# Editing a nanobody against a YhcH/YjgK/YiaL family protein

A stretch of exposed strand, flanked by loops, forms the surface that this nanobody covers on its target, a YhcH/YjgK/YiaL family protein from Enterobacterales. The binder's CDR3 loop runs along the strand, with CDR2 beside it. Every structure and binding effect here is a computed estimate, presumably reasonable but never measured.

Target: MITFNISQNCHSVDLITRILKHPCLSLDVLSNKATGKYTAEGEDWFYIISEGVTAESINNQAEFHKEYGDIQMVIQGIEMIEFSNLRPDREEINTQATAPDLFFIPAHQTQSKVILNEGDYAVFYPSEIHKPMCNTADGSHHVKKVVVKFPCKLFFEPTLSL

Starting binder: QVQLVESGGGLVQAGGSLKVSCAASGRTFRLLTMAWFRQAPGKEREFVSGIFRDGSTKYADSVKGRFTISRDNTKNTVSLQMDSLKPEDTAVYYCAASFRGIITNSDPDFAVYWGQGTQVTVSS

Numbering is sequential along each chain, not an antibody scheme, and residues are the binder's unless marked as the target's. Each mutant is made from the parent, the best design so far.

## K58Q, I102Q and D107I

K58 forms a salt bridge with target E51, I102 rests against target S50, E51, G52 and M133, and D107 touches target K37. Do these edits undermine the parent?

Prediction: Yes, severely. No reliable pose emerges. Losing both a charge pair and a hydrophobic contact may be responsible.

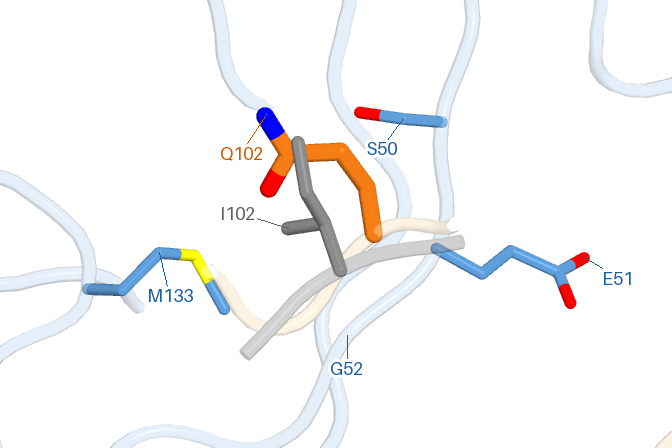
I102Q overlaid on the parent's pose near target S50, E51, G52 and M133, with the old side chain gray, the new orange and target residues blue. Each close-up shows one of several predicted models, with close polar atoms joined by dashes; some don't hold up in repeat predictions, and the text doesn't count them.

## L31N and I103Y

L31, in CDR1, touches target N59, while I103 pairs backbones with target E51. Does this mutant improve or worsen binding?

Prediction: It worsens it. N31 adds a hydrogen bond to target N59 and Y103 keeps the backbone pairing, so the contacts leave the decline unexplained.

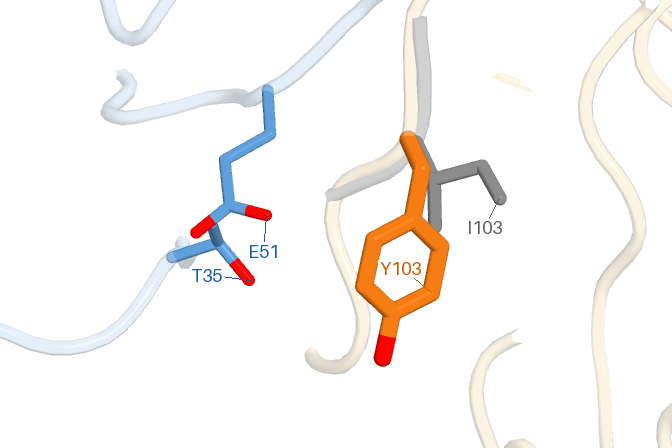
I103Y near target T35 and E51.

## I102S, I103Y and T104I

These positions follow the target strand, with T104 hydrogen-bonding to the backbone of target G36 and I49. Is this an upgrade?

Prediction: No, a steep downgrade. The binder cannot be placed with confidence. Reversing the nonpolar and polar character of 102 and 104 plausibly spoils the fit.

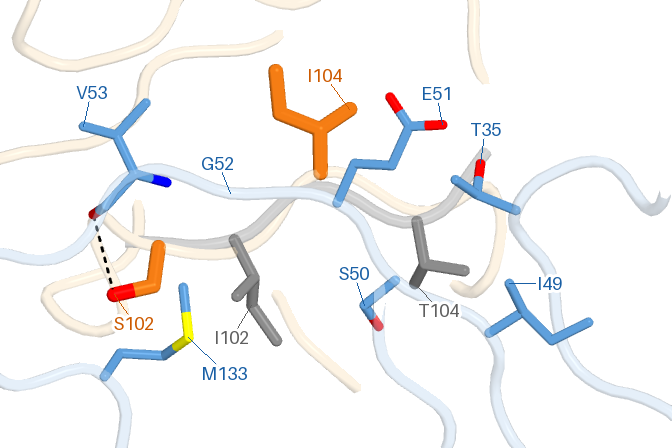
I102S and T104I near target T35, I49, S50 and M133.

## D54P and Y113G

D54, in CDR2, touches target V53 and hydrogen-bonds to target H142; Y113, in CDR3, meets target Q96. Gain, loss or no real change?

Prediction: Loss. P54 only grazes target T54, and G113 has no lasting contact. New contacts elsewhere apparently fail to compensate.

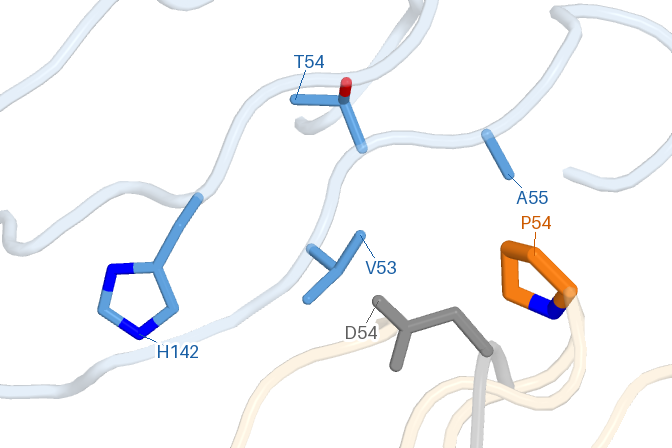
D54P near target V53, T54 and H142.

## D54T and I103F

D54 bonds to target H142 and I103 to the backbone of target E51. What's the binding verdict?

Prediction: Strongly unfavorable. With no dependable pose, the cause is uncertain, though threonine may replace aspartate poorly as the histidine's partner.

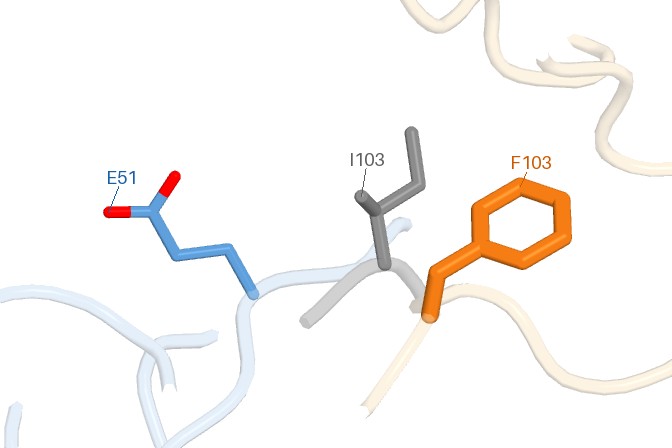
I103F overlaid on the parent's pose beside target E51.

## L31E and D54K

L31 leans on target N59, and D54 on target V53 and H142. Are these charge changes worth keeping?

Prediction: No, they seem to weaken binding. The pose shifts: E31 brushes target Q61 and N94, K54 brushes target I58 and N59, and F52 leaves the strand. Lysine may be too long or too positive for the aspartate's site.

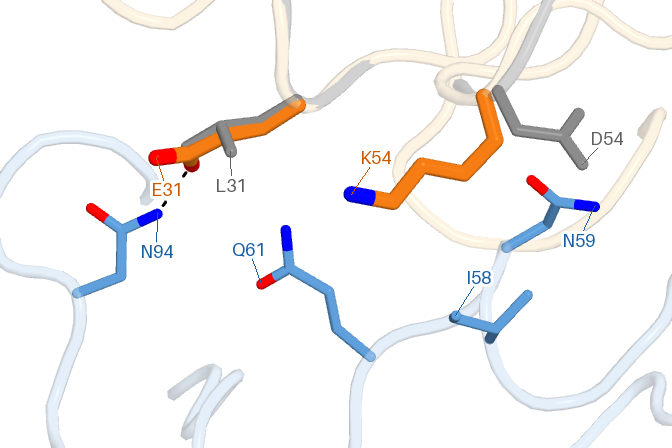
D54K and L31E near target I58, N59, Q61 and N94, with the old binder overlaid on the new pose.

## S106N and V112D

In CDR3, S106 skims target T35 through K37, and V112 rests on target F104. Does this pair undercut the parent?

Prediction: No, it builds on it and becomes the parent. Neither new residue holds a steady contact, and R100 loses its salt bridge to target E63, so the contacts do not explain the gain.

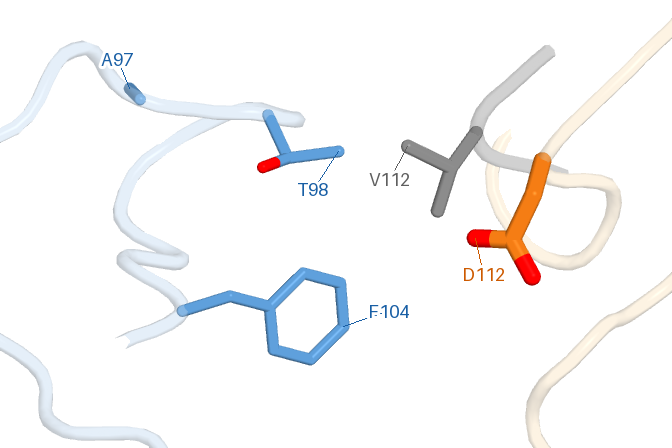
V112D near target A97, T98 and F104.

## L31H, T33A and N105Q

L31 touches target N59, T33 has no stable target partner, and N105 hydrogen-bonds to target T35 through backbone and side chain. Better or worse binding?

Prediction: Better, and all three carry forward. H31 hydrogen-bonds to target N59. At target T35, Q105 keeps only the backbone bond and K58 loses its bond, but N106 gains backbone pairing. CDR3 may sit more snugly, though no single edit can be credited.

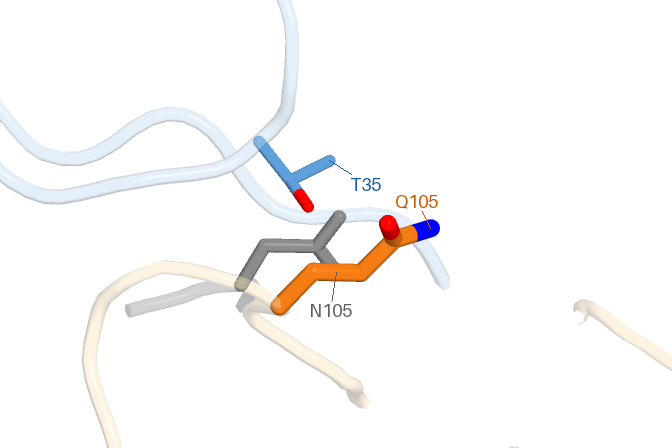
N105Q beside target T35.

## R53Y, D54V and D107Y

R53 hydrogen-bonds to target N60 and the target V53 backbone, D54 bonds to target H142, and D107 touches target G36 and K37. Is this a step up?

Prediction: No, a long step down. No convincing pose forms, perhaps because CDR2 loses neighboring hydrogen-bonding side chains.

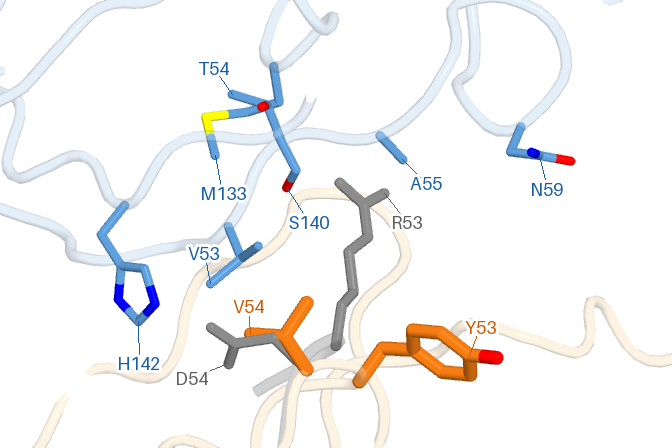
R53Y and D54V overlaid on the parent's pose near target V53, A55 and H142.

## R100L, Q105M and N106L

R100 grazes target E63, L102 and M133, while Q105 and N106 bond to target T35. Does going hydrophobic bring a gain or a loss?

Prediction: A large loss. L100 meets target P132 and M133, and M105 and L106 keep their backbone bonds. Leucine cannot reproduce the N106 side-chain bond to target T35, which may contribute.

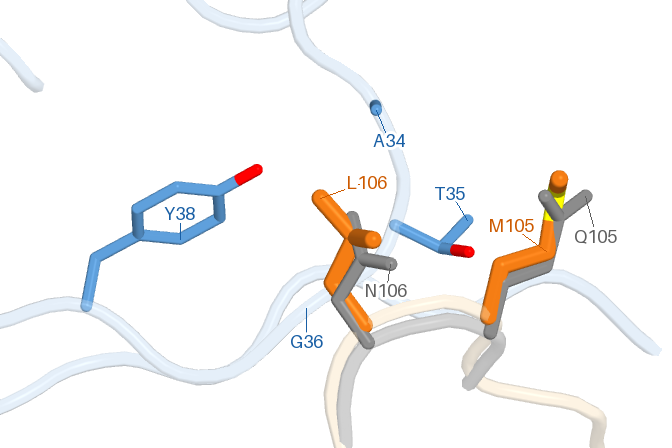
N106L and Q105M near target A34, T35, G36 and Y38.

## F99L and D107Y

In CDR3, F99 only skims target N59 through Q61, and D107 lies against target G36 and K37. What's the verdict?

Prediction: Favorable, with stronger binding, and both join the parent. L99 settles against target Q61 and F104, while Y107 keeps the old contacts and reaches target I48. Added nonpolar packing probably helps. D107Y's earlier poor showing may therefore reflect the accompanying CDR2 edits.

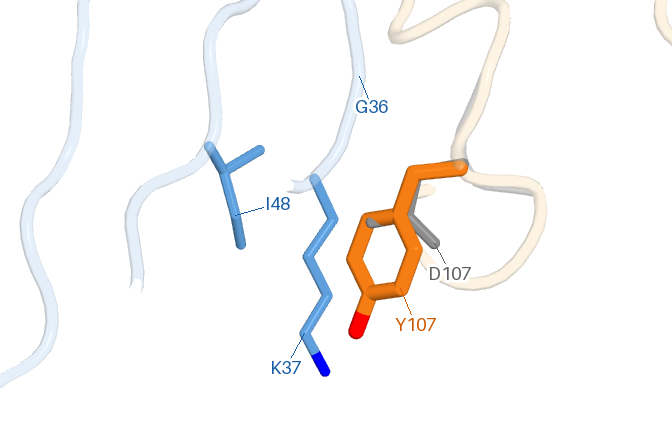
D107Y near target G36, K37 and I48.

## R100S, I103M and T104L

R100 now touches target F104, I103 pairs with target E51, and T104 hydrogen-bonds to target S50. Should these edits be adopted?

Prediction: No, binding looks far weaker. M103 keeps its backbone bond, but S100 makes only glancing contacts and L104 none that persist. Position 104 may need threonine's small size and hydroxyl.

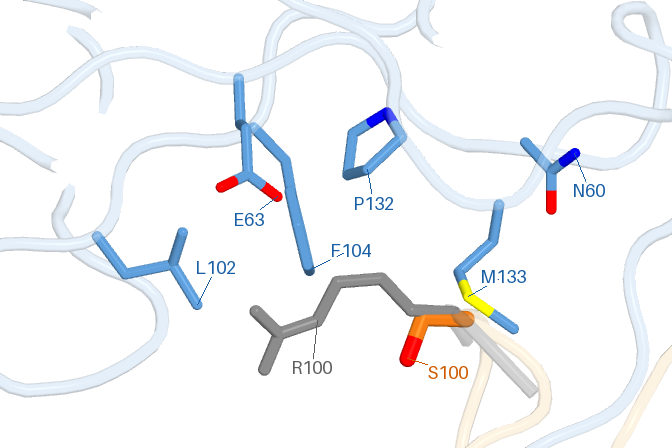
R100S near target N60, E63, F104 and M133.

## G101L, N106D and Y107Q

G101 pairs backbones with target V53, N106 with target T35, and Y107 covers target G36, K37 and I48. Do these edits erode the parent's hold?

Prediction: Yes, greatly. Both pairings vanish, along with several CDR2 bonds. L101 touches target A55, and Q107 retains only target K37. A side chain at 101 may wedge the loop off the strand.

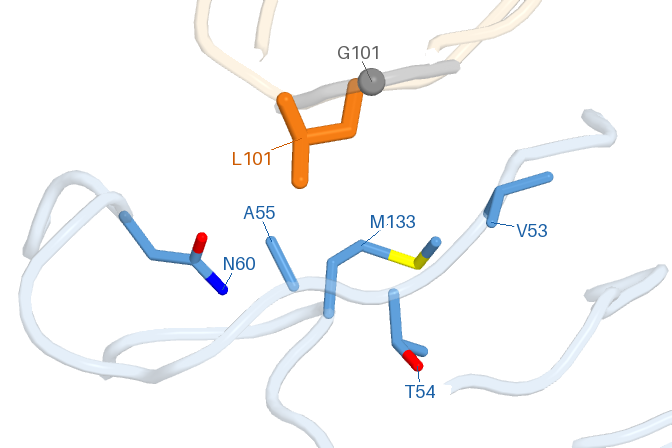
G101L near target V53, A55 and N60.

## R53L, K58N and R100E

R53 bonds to target V53 and N60, K58 pairs with target E51, and R100 touches target F104. Does removing their positive charges help or hurt?

Prediction: It hurts badly. No trustworthy pose remains. Lost polar bonds and repulsion from target E51 and E63 are plausible causes.

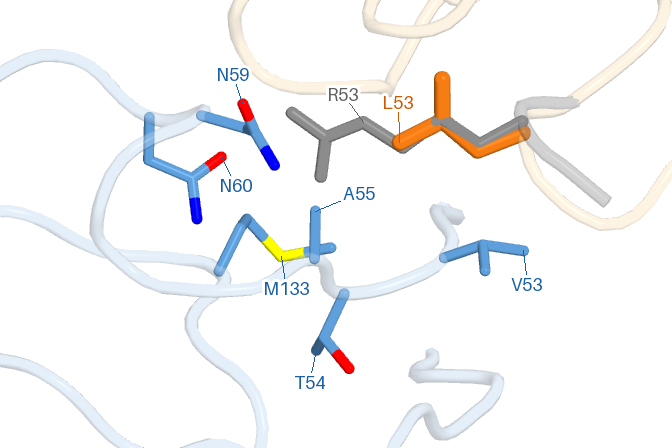
R53L overlaid on the parent's pose near target V53, A55 and N60.

## R53Q and I102F

R53 spans target V53, A55 and N60, while I102 fits against target S50, E51 and M133. Is this mutant an upgrade?

Prediction: No, a major downgrade. Q53 merely brushes target V53, and F102 keeps only target S50. Glutamine may lack the reach, and the ring may fit poorly.

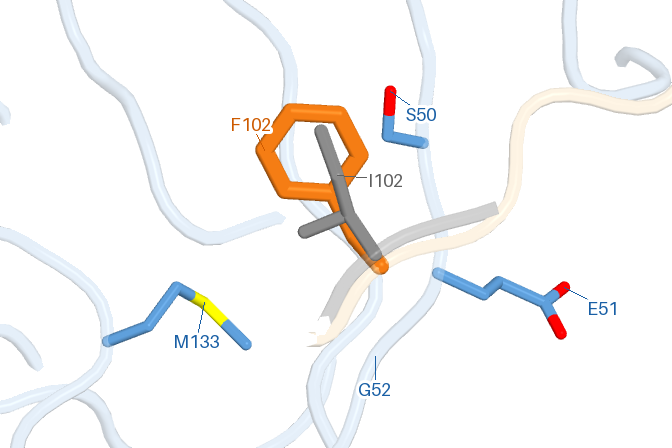
I102F near target S50, E51, G52 and M133.

## F52Q, R100K and Q105S

F52 lies across target E51 through V53, R100 touches target F104, and Q105 bonds to target T35. Gain, loss or little change?

Prediction: Loss. K100 forms a salt bridge with target E63 and S105 adds a bond to target T35. However, Q52 leaves target E51, and the bonds from S56 to target H142 and G101 to target V53 disappear, possibly outweighing those additions.

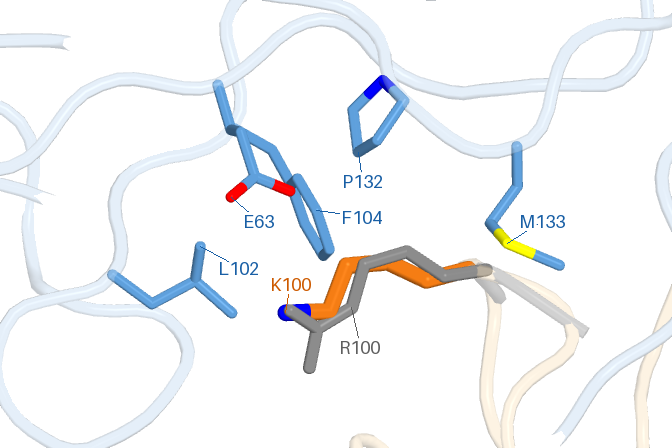
R100K near target E63, L102 and F104.

## K58R, R100K and Y107P

K58 pairs with target E51, R100 meets target F104, and Y107 reaches target I48. What's the verdict on binding?

Prediction: Unfavorable, with weaker binding. R58 keeps its salt bridge and bonds to target H142, and K100 pairs with target E63. But P107 misses target I48, S56 loses target H142, and N106 loses its backbone pairing, which probably costs more.

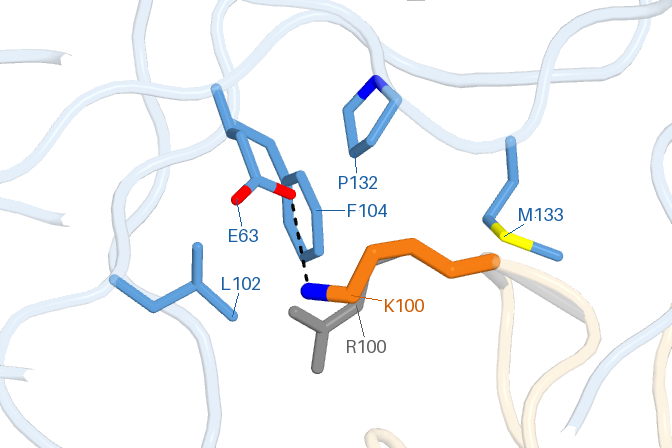
R100K near target E63, P132 and M133.

## What this target wants

The best design carries L31H, T33A, F99L, N105Q, S106N, D107Y and V112D. It is predicted to bind far better than the start, with a confidently modelled interface.

Final binder: QVQLVESGGGLVQAGGSLKVSCAASGRTFRHLAMAWFRQAPGKEREFVSGIFRDGSTKYADSVKGRFTISRDNTKNTVSLQMDSLKPEDTAVYYCAASLRGIITQNYPDFADYWGQGTQVTVSS

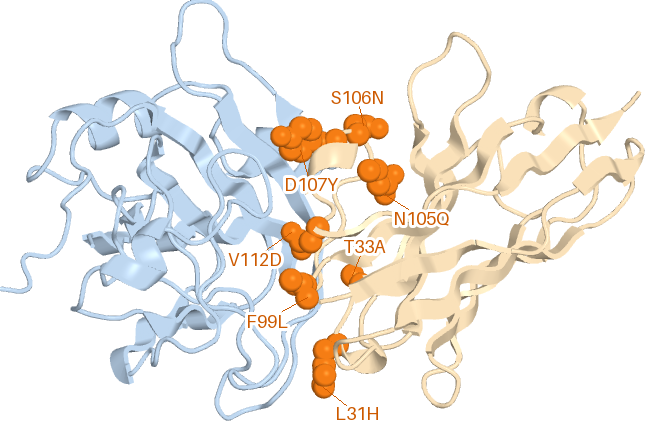
The final complex, with the target pale blue, the binder pale orange and changed side chains as orange spheres.

The predictions favor a CDR3 whose backbone bonds to target V53, E51 and T35. That arrangement seems best served by glycine at 101, a branched hydrophobe at 102, a small hydroxyl side chain at 104 and asparagine at 106. Leucine at 99 and tyrosine at 107 extend the packing to target F104 and I48.

In CDR2, they favor aromatic F52 over the strand, long R53 reaching target N60, polar D54 and S56 at target H142, and positive K58 beside target E51.

They argue against replacing R53, D54 or residues 101 through 104, and against trading backbone bonds for a salt bridge to target E63. Because every mutant combines edits, each preference for a single position remains an inference.